A nanobody against a DUF2188 protein, substitution by substitution

The starting design is a 126-residue nanobody that sits against a DUF2188 domain-containing protein from Mycoplasmatota. Its CDR3 loop runs alongside a target strand, backbone to backbone, while CDR2 rests on neighbouring strands. All structures and effects described here come from computer prediction, and none has been confirmed by experiment.

The target: MAEKEKVLEVKDKEAKELAAVWHVSQHPDGWKVIRQGGVKAIKTFDTQKEAIEYAKQLAKNNEGRYLIHSQKGKIRAGQSFKDK

The starting nanobody: EVQLVESGGGVVQPGGSLRLSCAASGFTISTYNMYWYRQAAGIERELIASIFSDGWIDYVDSVKGRFTISRDNSENTMYLQMNSLRAEDTGLYYCAKNLKPADGGIYYLEPEYLVWGQGTLVTVSS

Folding the sequences together gives this model.
Amino acid sequence: MAEKEKVLEVKDKEAKELAAVWHVSQHPDGWKVIRQGGVKAIKTFDTQKEAIEYAKQLAKNNEGRYLIHSQKGKIRAGQSFKDK
Amino acid sequence: EVQLVESGGGVVQPGGSLRLSCAASGFTISTYNMYWYRQAAGIERELIASIFSDGWIDYVDSVKGRFTISRDNSENTMYLQMNSLRAEDTGLYYCAKNLKPADGGIYYLEPEYLVWGQGTLVTVSS
């Protein structure tokens, strides 16, 4: 009982502390944006351009970064908005 | 001029370790995003580890937990510590950098947008 509640609290805390890093990758329904460490796409788009613009705004608003994956799954580009 | 010189490659048995070095000259490594790539025979170069100018580090899943990227800014040198080596880690290992210092703009990782070292060969064989 207490151990299960403890595990759920840790899981919830870890989700809140996910890095401000987003990935743009291909999806059967087009293109997806997913946060690093997350298990589900935040949102999907018909075009890569739309997905990139969405991920860019998330990274910018959170002083983080986004990474763009090729159709073969390799990281081909990115941008960082971290203050440095 | 600008140079990246890899060293530390060699032949090791599975489960062994190697430490690769990338000595940089002509630029300051701490102002650039720096990368390790590897290339097995018949395969395109693949990114395996990154150390960004702001100190963020990322790995591909196949090396996570086994490889450690680091840099020593005072020696202008980047490192890759490779532990628990497997046969599939065999290949030519390159360090690379973007053409321009990290400035908050878009950086590209396709080979034509990177400056490359000569590579150092890692062979993992039993």

Numbering is sequential along each chain, with no antibody scheme. In CDR3, Tyr107 and Leu109 form backbone hydrogen bonds with the target's Gly78 and Arg76, and Tyr108 rests against its Ala77. In CDR2, Trp56 covers the target's Val21 and Arg65, and Asp54 forms a salt bridge with that arginine. Each candidate is made from, and compared with, the best design so far, called the template.

Does L109G make a better binder, a worse one or an equivalent one? A far worse one, by prediction. The binder's Leu109 lies against the target's Ile75 and Arg76, and with glycine no reliable bound arrangement emerges. Glycine removes the nonpolar side chain and frees the backbone, which probably also loosens the strand pairing.

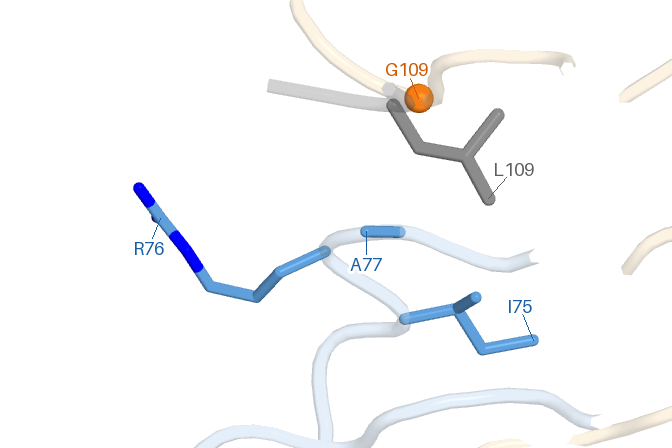
L109G beside target Ile75, Arg76 and Ala77, in the close-up colours of gray for the old side chain, orange for the new and blue for the target. Each close-up shows one of several predicted models, with close polar atoms joined by dashes; only those that persist from model to model count as bonds in the text.

Is a candidate with F52Y and G105N likely to gain or lose affinity? It is predicted to gain, and becomes the template. In CDR2, Phe52 only grazes the target's Arg65, whereas Tyr52 settles against its Leu67. In CDR3, Asn105 brushes target Gly78 and Gln79 as lightly as glycine does. The binder's Trp56 also reaches target Gln36, and its Tyr107 gains a hydrogen bond to target Ser80. The fit looks closer, but neither substitution can take the credit alone.

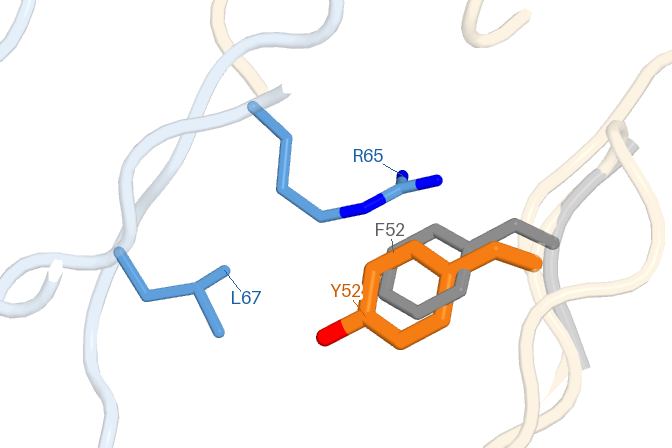
F52Y with target Arg65 and Leu67.

Is binding gained or reduced with D58L and Y107I? Predicted binding is greatly reduced, with no dependable model of the complex. Asp58 in CDR2 only skims the target's Ile75, but the binder's Tyr107 lies against target Leu67, Gly78 and Gln79 and bonds to Ser80. Losing that ring is a plausible cause, though this pair cannot separate the two changes.

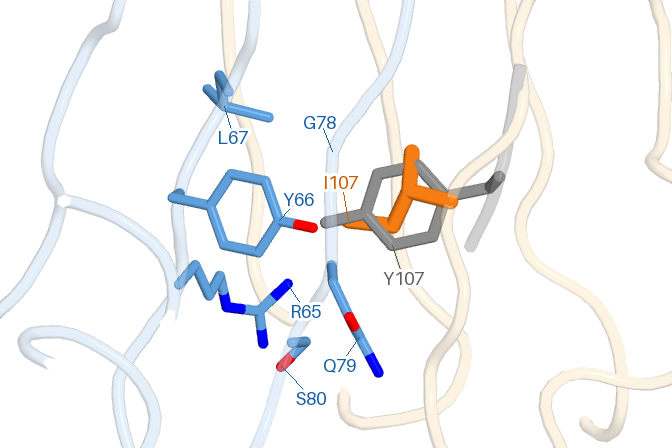
Y107I with target Leu67, Gly78, Gln79 and Ser80.

Do W56R and Y107F together improve affinity? No, predicted affinity drops sharply, and the nanobody has no clear placement. Arginine replaces the binder's broad Trp56 ring, which covers target Val21, Gln36, Arg65 and Leu67, and would put a positive charge near Arg65. Phenylalanine removes the binder's Tyr107 hydroxyl. Either change could be responsible.

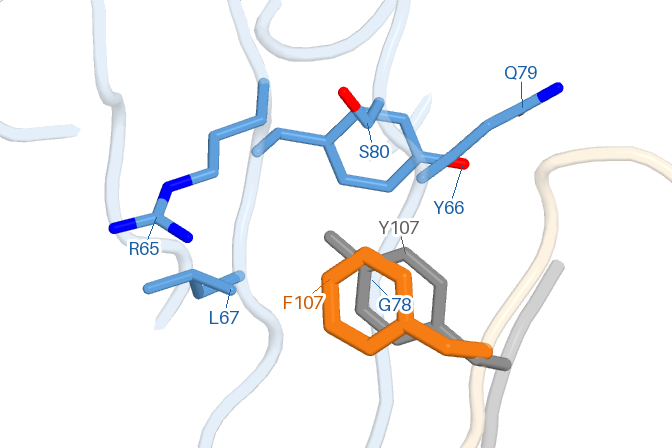
Y107F with target Leu67, Gly78, Gln79 and Ser80.

D54L with Y108R: keep or toss? Toss, as modelled binding is far worse and no convincing complex forms. Leucine cannot reproduce the salt bridge from the binder's Asp54 to target Arg65. Arginine at binder position 108 trades the ring on target Ala77 for a positive charge near an already basic stretch. Both may suit this surface poorly.

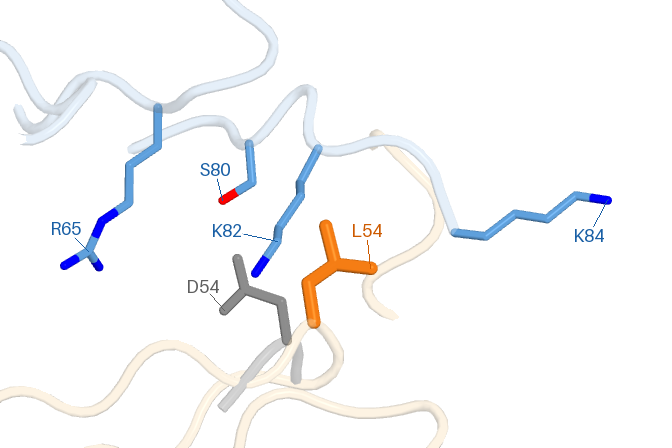
D54L with target Arg65, Ser80, Lys82 and Lys84.

Does Y107E raise binding? It doesn't; it lowers predicted binding steeply and leaves the docking uncertain. Glutamate could in principle keep the backbone bond to the target's Gly78, so the loss suggests that the tyrosine side chain itself matters, with its flat contact against target Gly78 and Gln79.

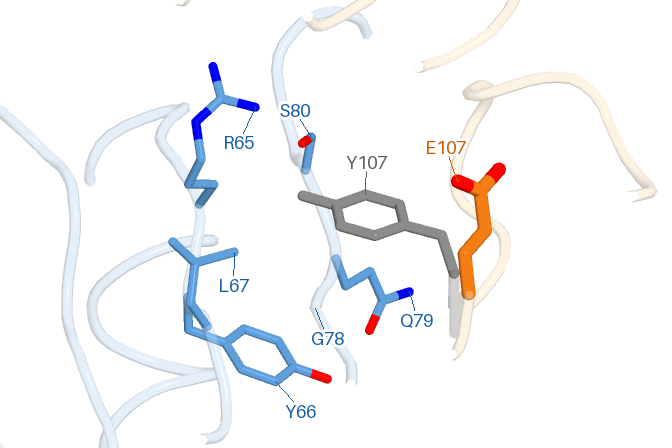
Y107E laid onto the template's pose, with target Leu67, Gly78, Gln79 and Ser80.

Is the G104Q candidate better, worse or equivalent? It is a better binder in the prediction, and becomes the template. Gly104 in CDR3 makes only glancing contact with the target's Gln79 and Ser80. Gln104 bonds through its backbone to target Gln79, rests against Phe81 and hydrogen-bonds to the Phe81 backbone, while the binder's Leu109 picks up target Ala77. These gains apparently outweigh losing the contact from binder Tyr52 to target Leu67 and the bond from binder Tyr107 to target Ser80.

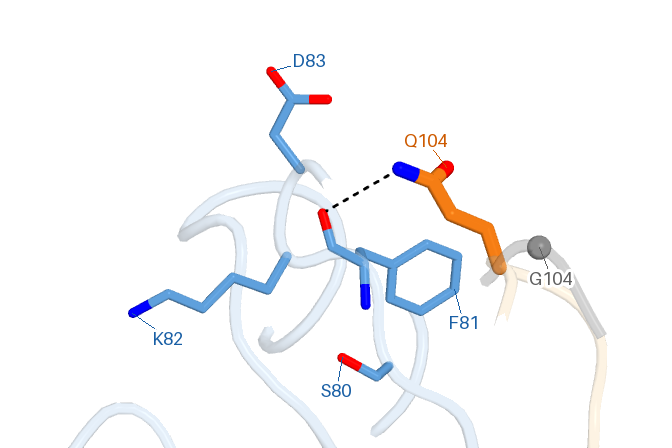
G104Q with target Ser80, Phe81, Lys82 and Asp83.

Should D103H be expected to gain or lose affinity? It is expected to lose a great deal. Asp103 in CDR3 hardly meets the target's Ser80, while histidine leans on its Phe81. The binder's Leu109 loses target Ala77, but other contacts appear, including hydrogen bonds to Ser80, so the contacts do not explain the result. One possibility is that the negative charge helps near this lysine-rich target.

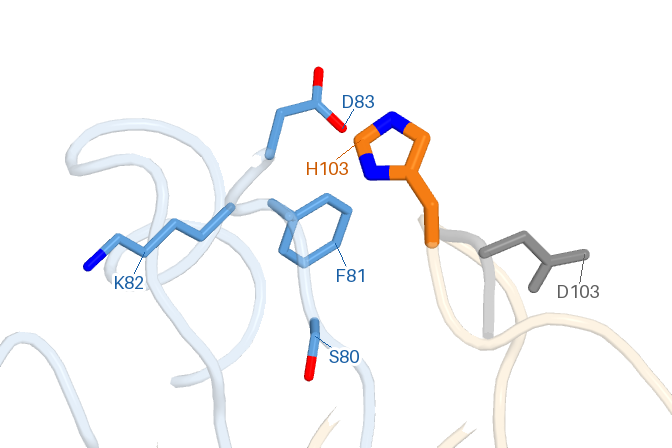
D103H with target Ser80, Phe81, Lys82 and Asp83.

With W56Q and Y108F, is binding gained or reduced? Reduced, the prediction says. The binder's Phe108 still rests on target Ala77, but Gln56 exchanges tryptophan's cover of target Val21, Arg65 and Leu67 for a hydrogen bond to Arg65. That arginine also switches its salt bridge from the binder's Asp54 to Asp58. Lost nonpolar contact is a likely cost, although Y108F may contribute.

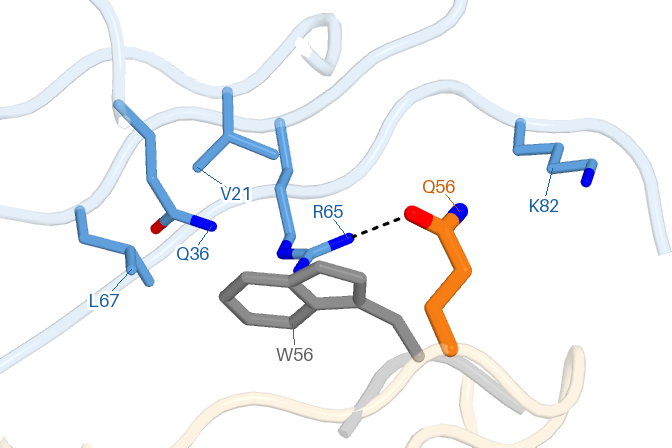
W56Q with target Val21, Gln36, Arg65 and Leu67.

Would W56Y with I106F improve affinity for the target? No, computed affinity drops. The binder's Tyr56 keeps target Arg65 and hydrogen-bonds to Gln36, but gives up Val21 and Leu67. In CDR3, Ile106 touches target Ala77, while Phe106 spreads over Ile68, Gly78 and Gln79 as well. The added contacts may not repay those lost with tryptophan, or the larger Phe106 may carry its own cost.

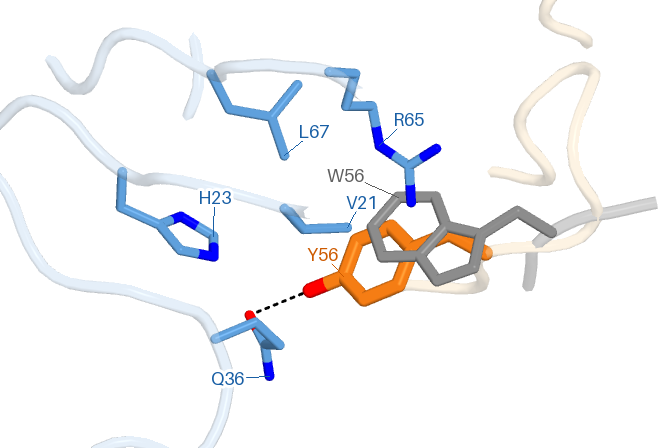
W56Y with target Val21, His23, Gln36, Arg65 and Leu67.

Is W56V with Y108H one to keep or toss? Toss: predicted binding worsens greatly, with no trustworthy bound structure. Valine is probably too short to span the target's Val21, Arg65 and Leu67, and histidine offers its Ala77 a smaller, more polar ring. Their shares of the loss are unknown.

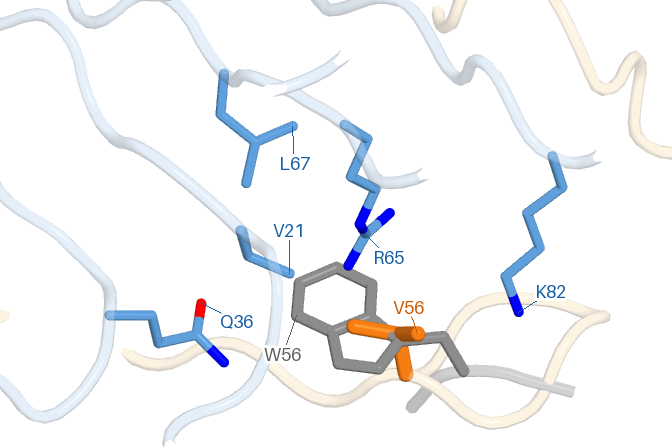
W56V with target Val21, Gln36, Arg65 and Leu67.

Does W56E strengthen binding? It doesn't; predicted binding falls a long way, and the nanobody finds no well-defined position. Glutamate might seem a natural partner for the target's Arg65, but it cannot cover the nonpolar Val21 and Leu67 as tryptophan does, and it may be repelled by the binder's own Asp54 and Asp58.

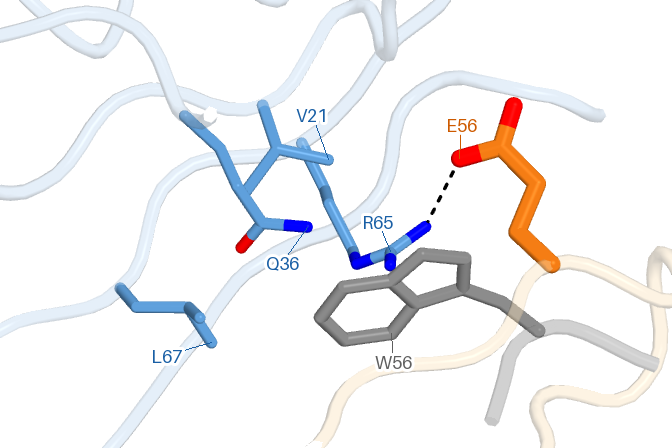
W56E with target Val21, Gln36, Arg65 and Leu67.

How does W56N compare: better, worse or equivalent? It is predicted to be a worse binder. Asn56 still touches the target's Arg65 but loses Val21 and Leu67. The binder's Asp58 takes over the Arg65 salt bridge as Asp54 turns to target Ser80, and binder Leu109 loses target Ala77. Since even a neutral replacement falls short, the large ring itself seems to matter.

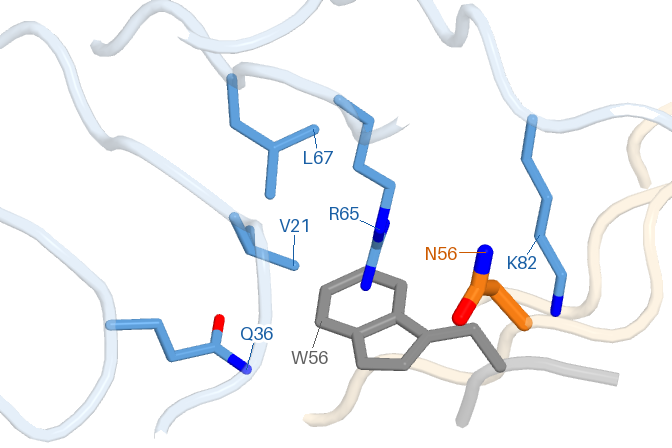
W56N with target Val21, Gln36, Arg65 and Leu67.

Is Y107I alone likely to gain or lose affinity? It is predicted to lose heavily, and no credible complex results. Isoleucine is hydrophobic, but its branched shape probably cannot lie along target Gly78 and Gln79 as tyrosine does, and it has no hydroxyl. On this template, the loss needs no help from D58L.

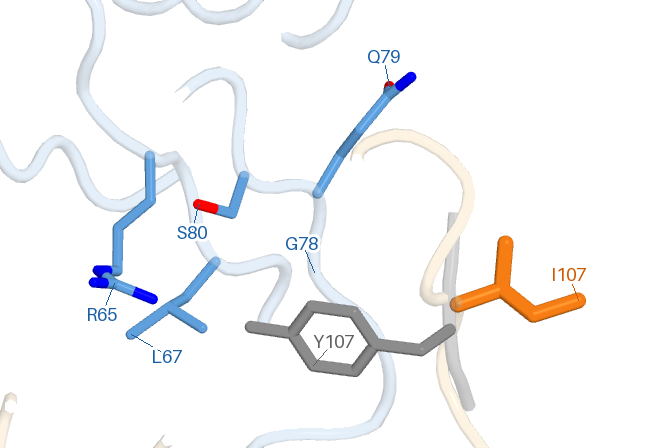
Y107I laid onto the template's pose, with target Arg65, Leu67, Gly78, Gln79 and Ser80.

Is binding gained or reduced with A102D? Gained, by prediction, and this candidate becomes the template. Ala102 in CDR3 has no lasting contact with the target, and Asp102 only brushes its Ser80, while the bond from binder Tyr107 to Ser80 returns. That bond also appears in poorer candidates, so the contacts explain little. Aspartate may steady the loop or complement the target's positive charge.

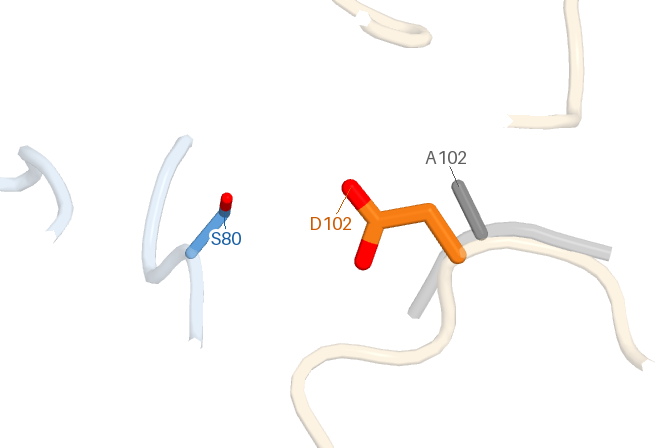
A102D with target Ser80.

Does Y107F on its own improve affinity? No, predicted affinity drops sharply. Phe107 keeps the backbone bond to target Gly78 and even adds contact with Leu67 and Ala77, but the hydrogen bond to Ser80 is gone. The binder's Gln104 also loses its backbone bond to target Gln79 and its packing against Phe81, and binder Asp54 leaves target Lys82. The hydroxyl may help position the loop, although G104Q improves the design while losing the Ser80 bond, so that bond is unlikely to be the whole explanation.

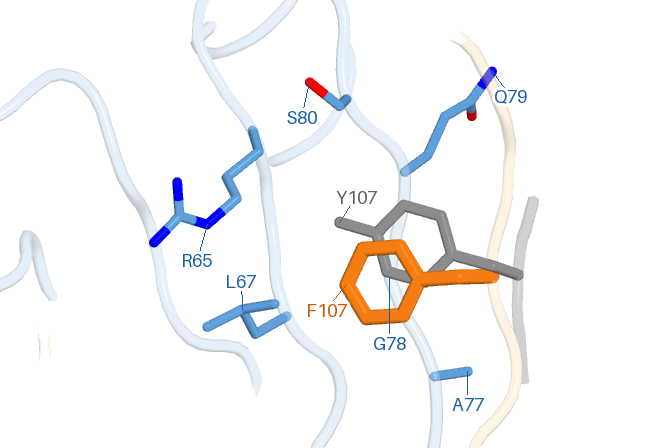
Y107F with target Leu67, Ala77, Gly78, Gln79 and Ser80.

The best design of the series carries F52Y, A102D, G104Q and G105N. It ranks far above the start in predicted binding, and its interface is modelled with confidence.

Its sequence: EVQLVESGGGVVQPGGSLRLSCAASGFTISTYNMYWYRQAAGIERELIASIYSDGWIDYVDSVKGRFTISRDNSENTMYLQMNSLRAEDTGLYYCAKNLKPDDQNIYYLEPEYLVWGQGTLVTVSS

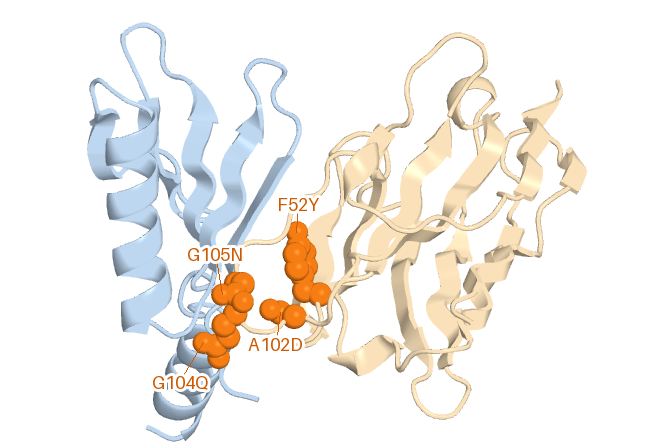
The whole final complex, with the target pale blue, the binder pale orange and the side chains that differ from the start as orange spheres.

The predictions favor a binder that pairs its CDR3 backbone with the target's Arg76 and Gly78, supported by tyrosine at binder position 107 and a nonpolar side chain such as leucine at 109. Glutamine at 104 extends the hold to the target's Phe81. In CDR2, they favor tryptophan at 56, spanning target Val21, Arg65 and Leu67. The binder's Tyr52 and Asn105 are supported only as a pair, and its Asp54 and Tyr108 look worth keeping, though neither is varied alone.

Aspartate is preferred at binder positions 102 and 103 despite little direct contact, perhaps because the site is basic. The changes to avoid are glycine at 109, histidine at 103, smaller or charged side chains at 56, and replacing Tyr107, even with something as similar as phenylalanine.